Side-chain substitutions in a minibinder against tRNA N6-adenosine threonylcarbamoyltransferase

The starting design was a helical minibinder of 70 residues, lying against a largely helical surface of tRNA N6-adenosine threonylcarbamoyltransferase from the Terrabacteria group. All structures and binding outcomes described here were computed, not measured.

Target sequence: MADTALPEDFTILAVETSCDETAAAVVRGGRTIISNVVASQMDEHRRYGGIVPEVASRQHILALDPVVRQALAPLPGGWADVHAVAATYGPGLSGALMTGLNAAKSMAWMRDLPFVGVNHIEAHIYANWLHAERPDAERAPEPQFPLVALVVSGGHTLLALLEGHGCYRLLGQTRDDAAGEAFDKAARIMGLGFPGGPAIERAASNAPGGVTLPRAWLRDSYDFSFSGLKTAVLHQVQGRAQREAKVTPKSAERRTQSARQASAAPESSRSAKPEHPDRFIAQLAFAFQESVVDVLVTKTVDAARAFGATEVLLAGGVAANTRLREELARRSPVPVRVPPLSLCTDNAAMIAAAAFYRFADGRQDGWDLDVAPGLRLA

Starting design: DENQRFIEEQVAEFRRLLERVREARRRGESTDDIELELIIMIYDPFQDEPRNQELFARLMQVLYDFRASN

Here is the predicted structure of the unmutated complex.
Amino acid sequence: MADTALPEDFTILAVETSCDETAAAVVRGGRTIISNVVASQMDEHRRYGGIVPEVASRQHILALDPVVRQALAPLPGGWADVHAVAATYGPGLSGALMTGLNAAKSMAWMRDLPFVGVNHIEAHIYANWLHAERPDAERAPEPQFPLVALVVSGGHTLLALLEGHGCYRLLGQTRDDAAGEAFDKAARIMGLGFPGGPAIERAASNAPGGVTLPRAWLRDSYDFSFSGLKTAVLHQVQGRAQREAKVTPKSAERRTQSARQASAAPESSRSAKPEHPDRFIAQLAFAFQESVVDVLVTKTVDAARAFGATEVLLAGGVAANTRLREELARRSPVPVRVPPLSLCTDNAAMIAAAAFYRFADGRQDGWDLDVAPGLRLA
Amino acid sequence: DENQRFIEEQVAEFRRLLERVREARRRGESTDDIELELIIMIYDPFQDEPRNQELFARLMQVLYDFRASN
């Protein structure tokens, strides 16, 4: 254990294929991004997590190879400068994970390189360790344990205590919708479009209060619940239609039908275009965002105090929400760390960052490592 | 039979490609394209068939022996 420090130039090639994107990255010393390549999947050409089972094995490798070569291009010796390989083995879409994991294992074994599988959720937390290549004076210090991490994405919402590398304790998680999923569902009901997170944030940006939505505190736990907010948003839209019916019955009838149509099939409702949301929808979007942020921040701050955290880490794609970042920073009793926004979405550099500490602990995985689509953090 | 013939053909091709890697190294030439074909052959056995499991085991042993002899 004590003699597990890796050299500063220890260089990892990592592969990430857990969902719709194919990514590869080279990270030196667990923190310095040498390259971070995310292949465009063509905007409207995603197919079942990127991999069709009947596609020949050769096509899988040929699709990944250019991404890996691009990631290696900054290395003068190419593969000769690589000390280890890592890939996501879960959670994610089974077929997509299988392609990336088995390709990475094959590349590692061909080149006699050690290999490790990485948990995608853990990797999002480790995005907080990464730096772009830059002058030493501009590099942030490493996060200091113990840490409380809030992971918020389209697929996950959880709160974890980290007491050291590889030492996780799950404090709480959502019992239903993930935060990102909740944003998407609420945006659809409000006619604001997809992806819901940015759409709601834009609609809320100029709205004062005037609407309140409930918080599902789930007392005596660090768990979250967001599915009830969808119902509350729907009731607000229906309630507005009813109030307008009492004032002008004929125009209220038209609005009631519009609200039902928006709720039933809410693709780009003409009555709630993103550029010009009506005042009520803007107020509702603000209230929804405030409800989600209030619960996320309150439970994170409570956990940070209860467990004596040195820092709070924010991770995952919902970390892009400005209100969340601002409120967490304002209310936290300790410093809050957030990765650059480009590292909050799925990437392979975060996989390499997490992998570094597994290799430093002397861990490697064998050929028999299989995908774990339902893998949990703890 | 037909399955065993397929396996022996793949193993023989894998050995030929490895020898081409050894020769390219001696000449100071790039091995990247040859290694890509080797990687495809290692990756392919993830099919869920008994023939593929046996092929995989054979290829990994060949690769192990190749490295041990160098």

The binder's second helix supplied most of the interface. Its Ile39, Ile40 and Ile42 covered a patch including target Ile61, Met107 and Met110, while its Tyr43 hydrogen-bonded to target His60. Binder Asp33, Glu35 and Glu37 formed salt bridges with target Arg69, Arg111 and Arg58, respectively. The third helix reached target Trp109, Met110, Asp112 and Trp367.

The binder was first altered by tryptophan in place of Met60, and its predicted grip on the target loosened. Methionine had rested against target Trp109, whereas the candidate could not be placed reliably. A rigid indole may have fitted poorly where a flexible chain could adapt. The starting sequence remained the working design.

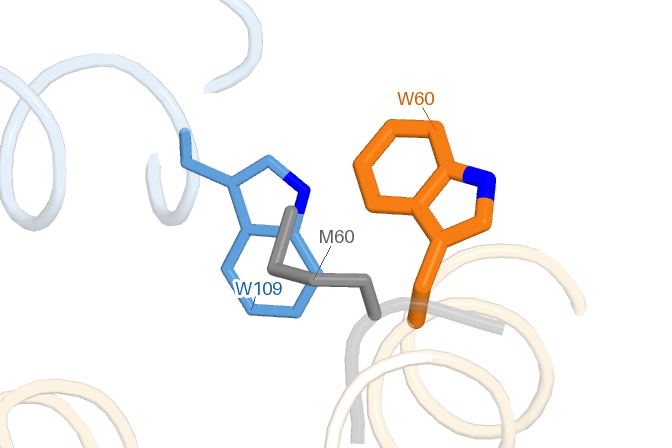
Tryptophan (orange) in place of Met60 (gray), with target Trp109 (blue). Dashes in these pictures mark polar contacts in a single prediction; the text goes by what most predictions agree on, which may be fewer bonds.

According to the prediction, leucine in place of Asp32 made the binder far worse at holding the target. Aspartate had only grazed target Arg69, and the candidate had no dependable pose, so contacts did not explain so large a loss. Removing a negative charge near arginine may have contributed. Asp32 was kept.

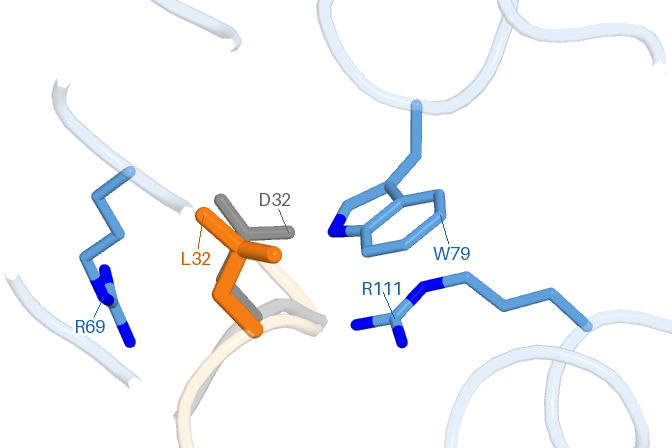
Leucine in place of Asp32, overlaid on the earlier pose, with target Arg69, Trp79 and Arg111.

Tryptophan in place of Ile40 was evaluated next, and the result was a far looser predicted binder than the working design. Isoleucine had nestled against target Arg58 and Ile61. No convincing bound arrangement emerged with tryptophan, suggesting too little room for its rings, and the candidate was dropped.

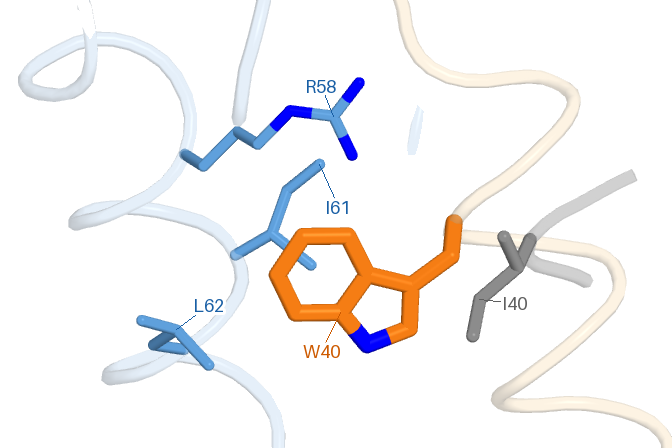
Tryptophan in place of Ile40, with target Arg58, Ile61 and Leu62.

For the candidate with tyrosine in place of Asp44, the modelled interface bound better. Aspartate had brushed target Ser57, and tyrosine lightly touched both that residue and target Glu54. With so little new contact, the benefit may have come from removing a negative charge near the glutamate. This became the working design.

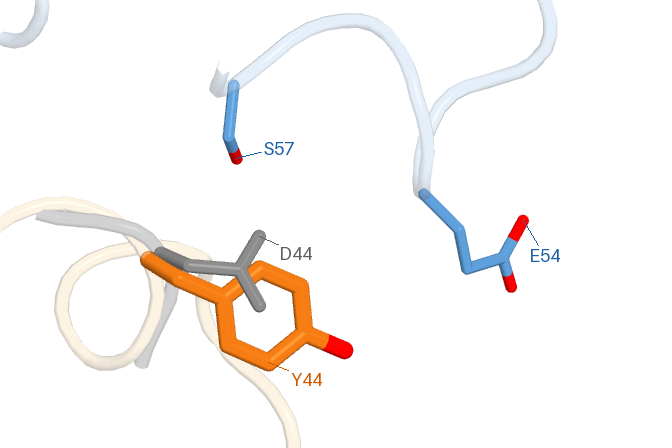
Tyrosine in place of Asp44, with target Glu54 and Ser57.

The binder then received arginine in place of Glu35, valine in place of Met60 and glutamate in place of Arg67. Its computed grip was greatly loosened, and its position became uncertain. Glu35 had paired with target Arg111, Met60 had met target Trp109, and Arg67 had hydrogen-bonded to the target backbone beside Asp112. Both charge reversals plausibly introduced repulsion, although no single substitution could be blamed. None was retained.

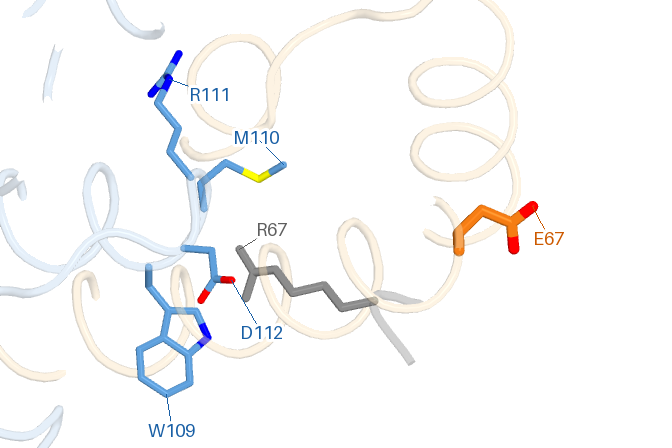
Glutamate in place of Arg67, overlaid on the earlier pose, with target Trp109, Met110, Arg111 and Asp112.

Arginine in place of Tyr44, tyrosine in place of Glu49 and lysine in place of Arg67 were together predicted to make the binder better at holding the target. Position 49, previously without a lasting contact, now laid an aromatic ring against target Trp367 and Asp368. Arg44 only skimmed target Ser57, and Lys67 gave up arginine's hydrogen bonds to the target backbone. Elsewhere, binder Phe14 and Asp32 engaged target Trp109 and Arg69, while binder Ile39 and Phe56 parted from target Met110 and Trp367. The new ring may have helped, but its contribution was not isolated. All three substitutions were carried forward.

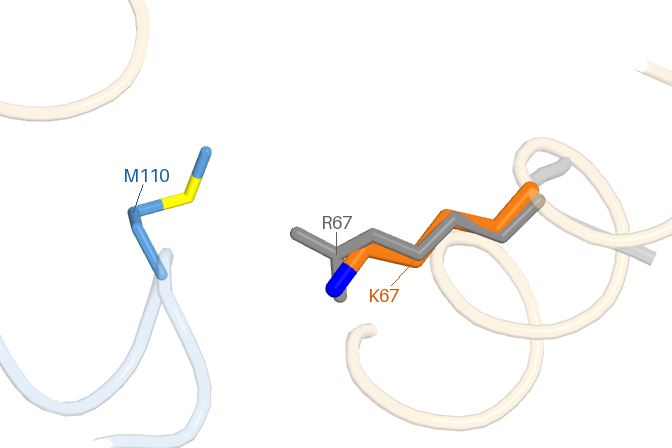
Lysine in place of Arg67, with the old binder overlaid on the new pose beside target Met110.

Next came arginine in place of Met60, giving a tighter predicted binder than the working design. Arginine preserved the contact with target Trp109 and added a hydrogen bond to its backbone, while binder Ile39 regained target Met110. Unlike tryptophan, arginine offered a flexible stem with a hydrogen-bonding tip, which probably suited this spot near the end of a target helix. It was adopted.

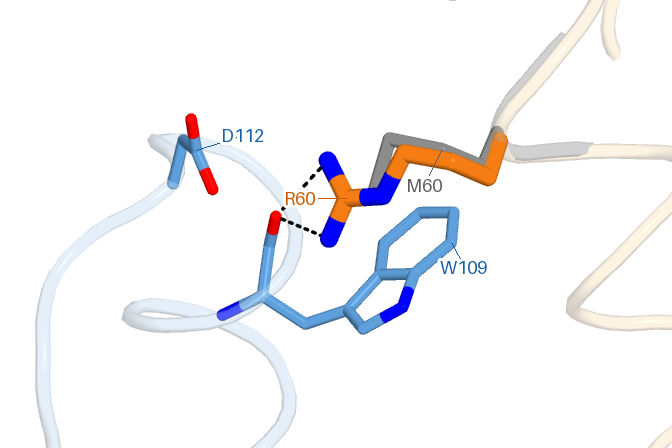
Arginine in place of Met60, with target Trp109 and Asp112.

With alanine in place of Leu36, lysine in place of Gln61 and alanine in place of the binder's Asp65, the modelled interface bound about as well as before. Leucine had leaned on the target's own Asp65, which the shorter Ala36 scarcely reached. The other two positions made no persistent contact before or after. New contacts, including a hydrogen bond from binder Tyr64 to target Asp112, may have compensated. The working design was unchanged.

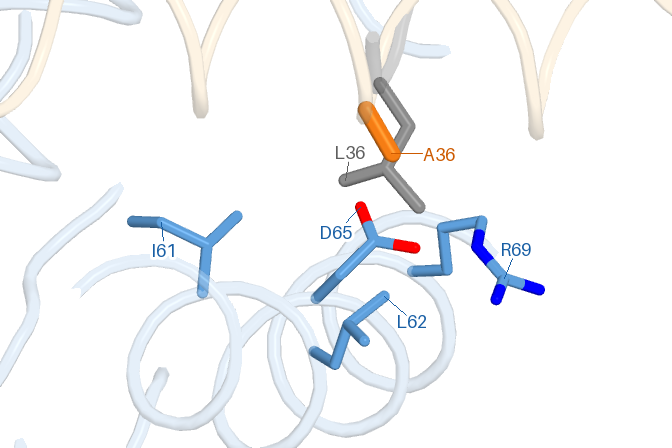
Alanine in place of Leu36, with target Ile61, Leu62, Asp65 and Arg69.

The binder was next given leucine in place of Ile42 and alanine in place of Pro45, and its predicted grip tightened. Leucine met target Ser106, Trp109 and Met110, just as isoleucine had, and position 45 stayed outside the interface. Their neighbours gained hydrogen bonds, however: binder Tyr43 with target Thr99 and Ser106, and binder Arg44 with the backbone of target Glu54. Proline lacks the amide hydrogen that a regular helix needs, so its removal may have let this stretch settle, though leucine's shape could also have mattered. Both entered the working design.

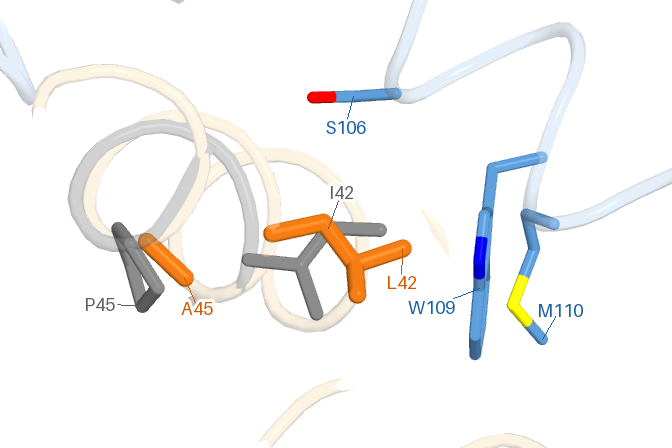
Leucine in place of Ile42 and alanine in place of Pro45, with target Ser106, Trp109 and Met110.

In the prediction, leucine in place of Phe46 left the binder worse at holding the target. The ring had spanned target Asn102, Lys105, Ser106, Trp109 and Trp367. Leucine no longer reached Ser106 or Trp367, and binder Phe14 and Leu42 lost target Trp109. Contacts gained elsewhere apparently could not make up for an underfilled site, and Phe46 stayed.

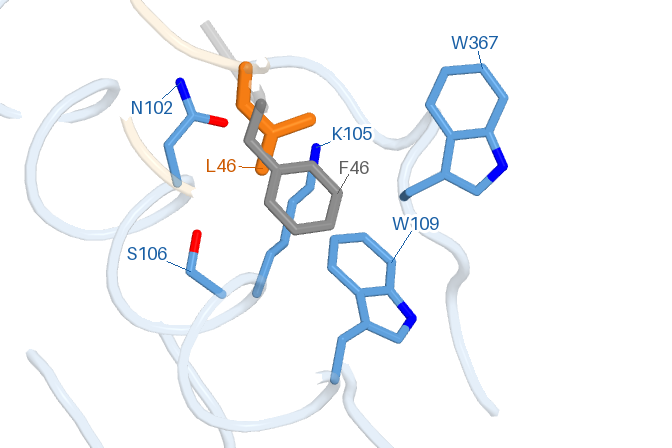
Leucine in place of Phe46, with target Asn102, Lys105, Ser106, Trp109 and Trp367.

Alanine in place of Arg26, leucine in place of Ile39 and glutamate in place of Gln47 were evaluated together, and the candidate was predicted to bind about as tightly as the working design. Position 26 lay outside the interface. Leu39 kept target Ile61, Ser106 and Met107 but lost Met110. Glu47 turned a faint contact with target Ser57 into a hydrogen bond, while binder Arg44 lost its bond to that serine. Gains and losses seemed to cancel, and the candidate was set aside.

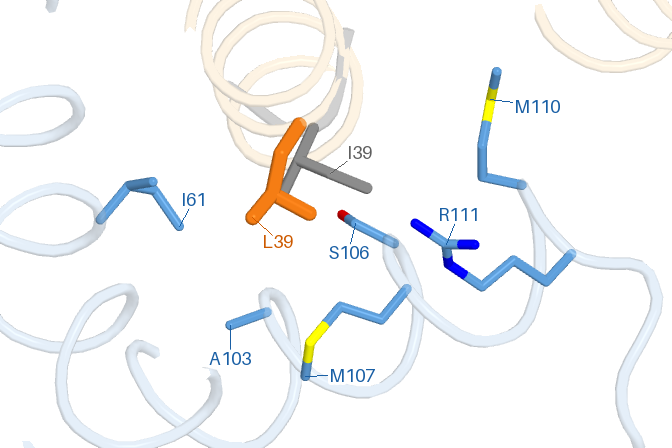
Leucine in place of Ile39, with target Ile61, Ser106, Met107 and Met110.

For the candidate with alanine in place of Glu2 and leucine in place of both Ile39 and Gln47, computed binding was little different. Position 2 had no steady partner either way. Leu39 retained only target Ile61 and Ser106, a loss perhaps offset as Leu47 settled against target Asn102, which glutamine had merely grazed. These substitutions were not carried forward.

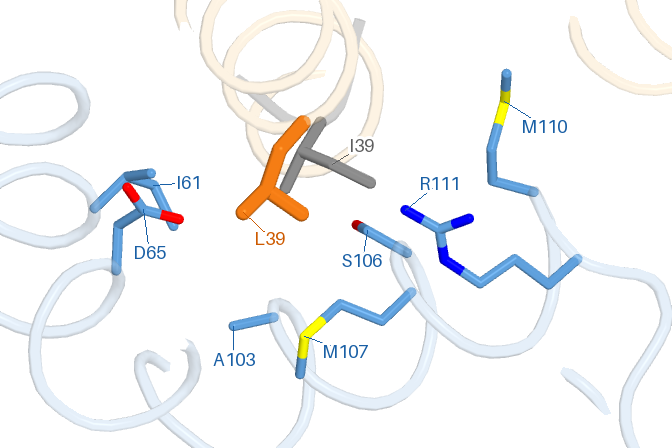
Leucine in place of Ile39, with target Ile61, Asp65, Ser106, Met107 and Met110.

The binder was altered by leucine in place of Ile39, tyrosine in place of Phe46 and glutamine in place of Leu63, and its modelled grip loosened. Leu39 again lost target Met110, Tyr46 kept phenylalanine's partners, and Gln63 traded nonpolar contact with target Met110 for a hydrogen bond to its backbone. Binder Arg60 and Tyr64 gained polar links to target Asp112. Since Leu39 had been tolerated in other combinations, added polarity at position 46 or 63 was the likelier cause, though the two were not separated. The candidate was discarded.

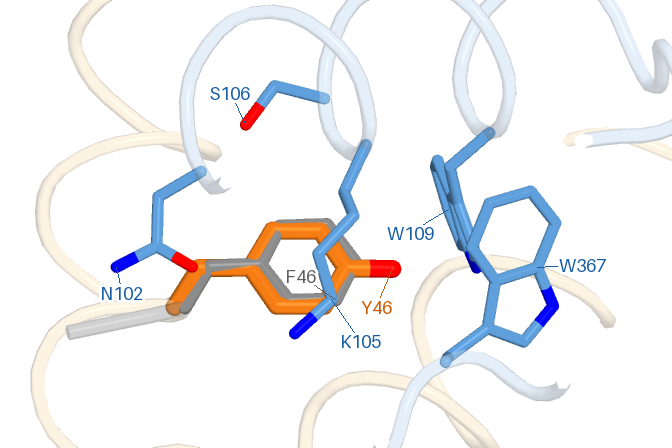
Tyrosine in place of Phe46, with target Asn102, Lys105, Ser106, Trp109 and Trp367.

The best design overall thus carried Leu42, Arg44, Ala45, Tyr49, Arg60 and Lys67. It had a confidently modelled interface and was predicted to bind far better than the starting design.

Final design: DENQRFIEEQVAEFRRLLERVREARRRGESTDDIELELIIMLYRAFQDYPRNQELFARLRQVLYDFKASN

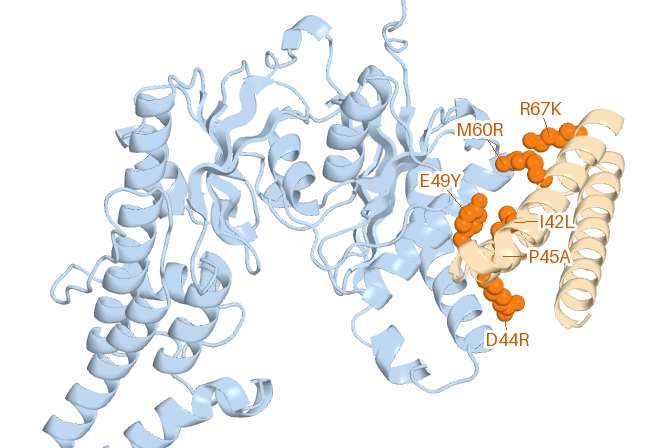
The final complex, with the target pale blue, the binder pale orange and the side chains that differ from the start as orange spheres.

Against this target, the predictions favored a second helix with aliphatic side chains at binder positions 39, 40 and 42, covering the patch around target Ile61 and Met110. Beside them, Tyr43 hydrogen-bonded to target His60 and Thr99, and Phe46 bridged target Trp109 and Trp367. On the third helix they favored arginine at 60 against target Trp109 and, less certainly, a nonpolar residue at 63. Tyrosine at 49 and alanine at 45 were favored within combinations. Around the edge, the predictions were consistent with complementary charge: acids at 32, 35 and 37 facing target arginines, and a neutral or positive residue at 44 near target Glu54. They argued against tryptophan at 40 or 60, leucine at 32 or 46, and the combination that reversed the charges at 35 and 67.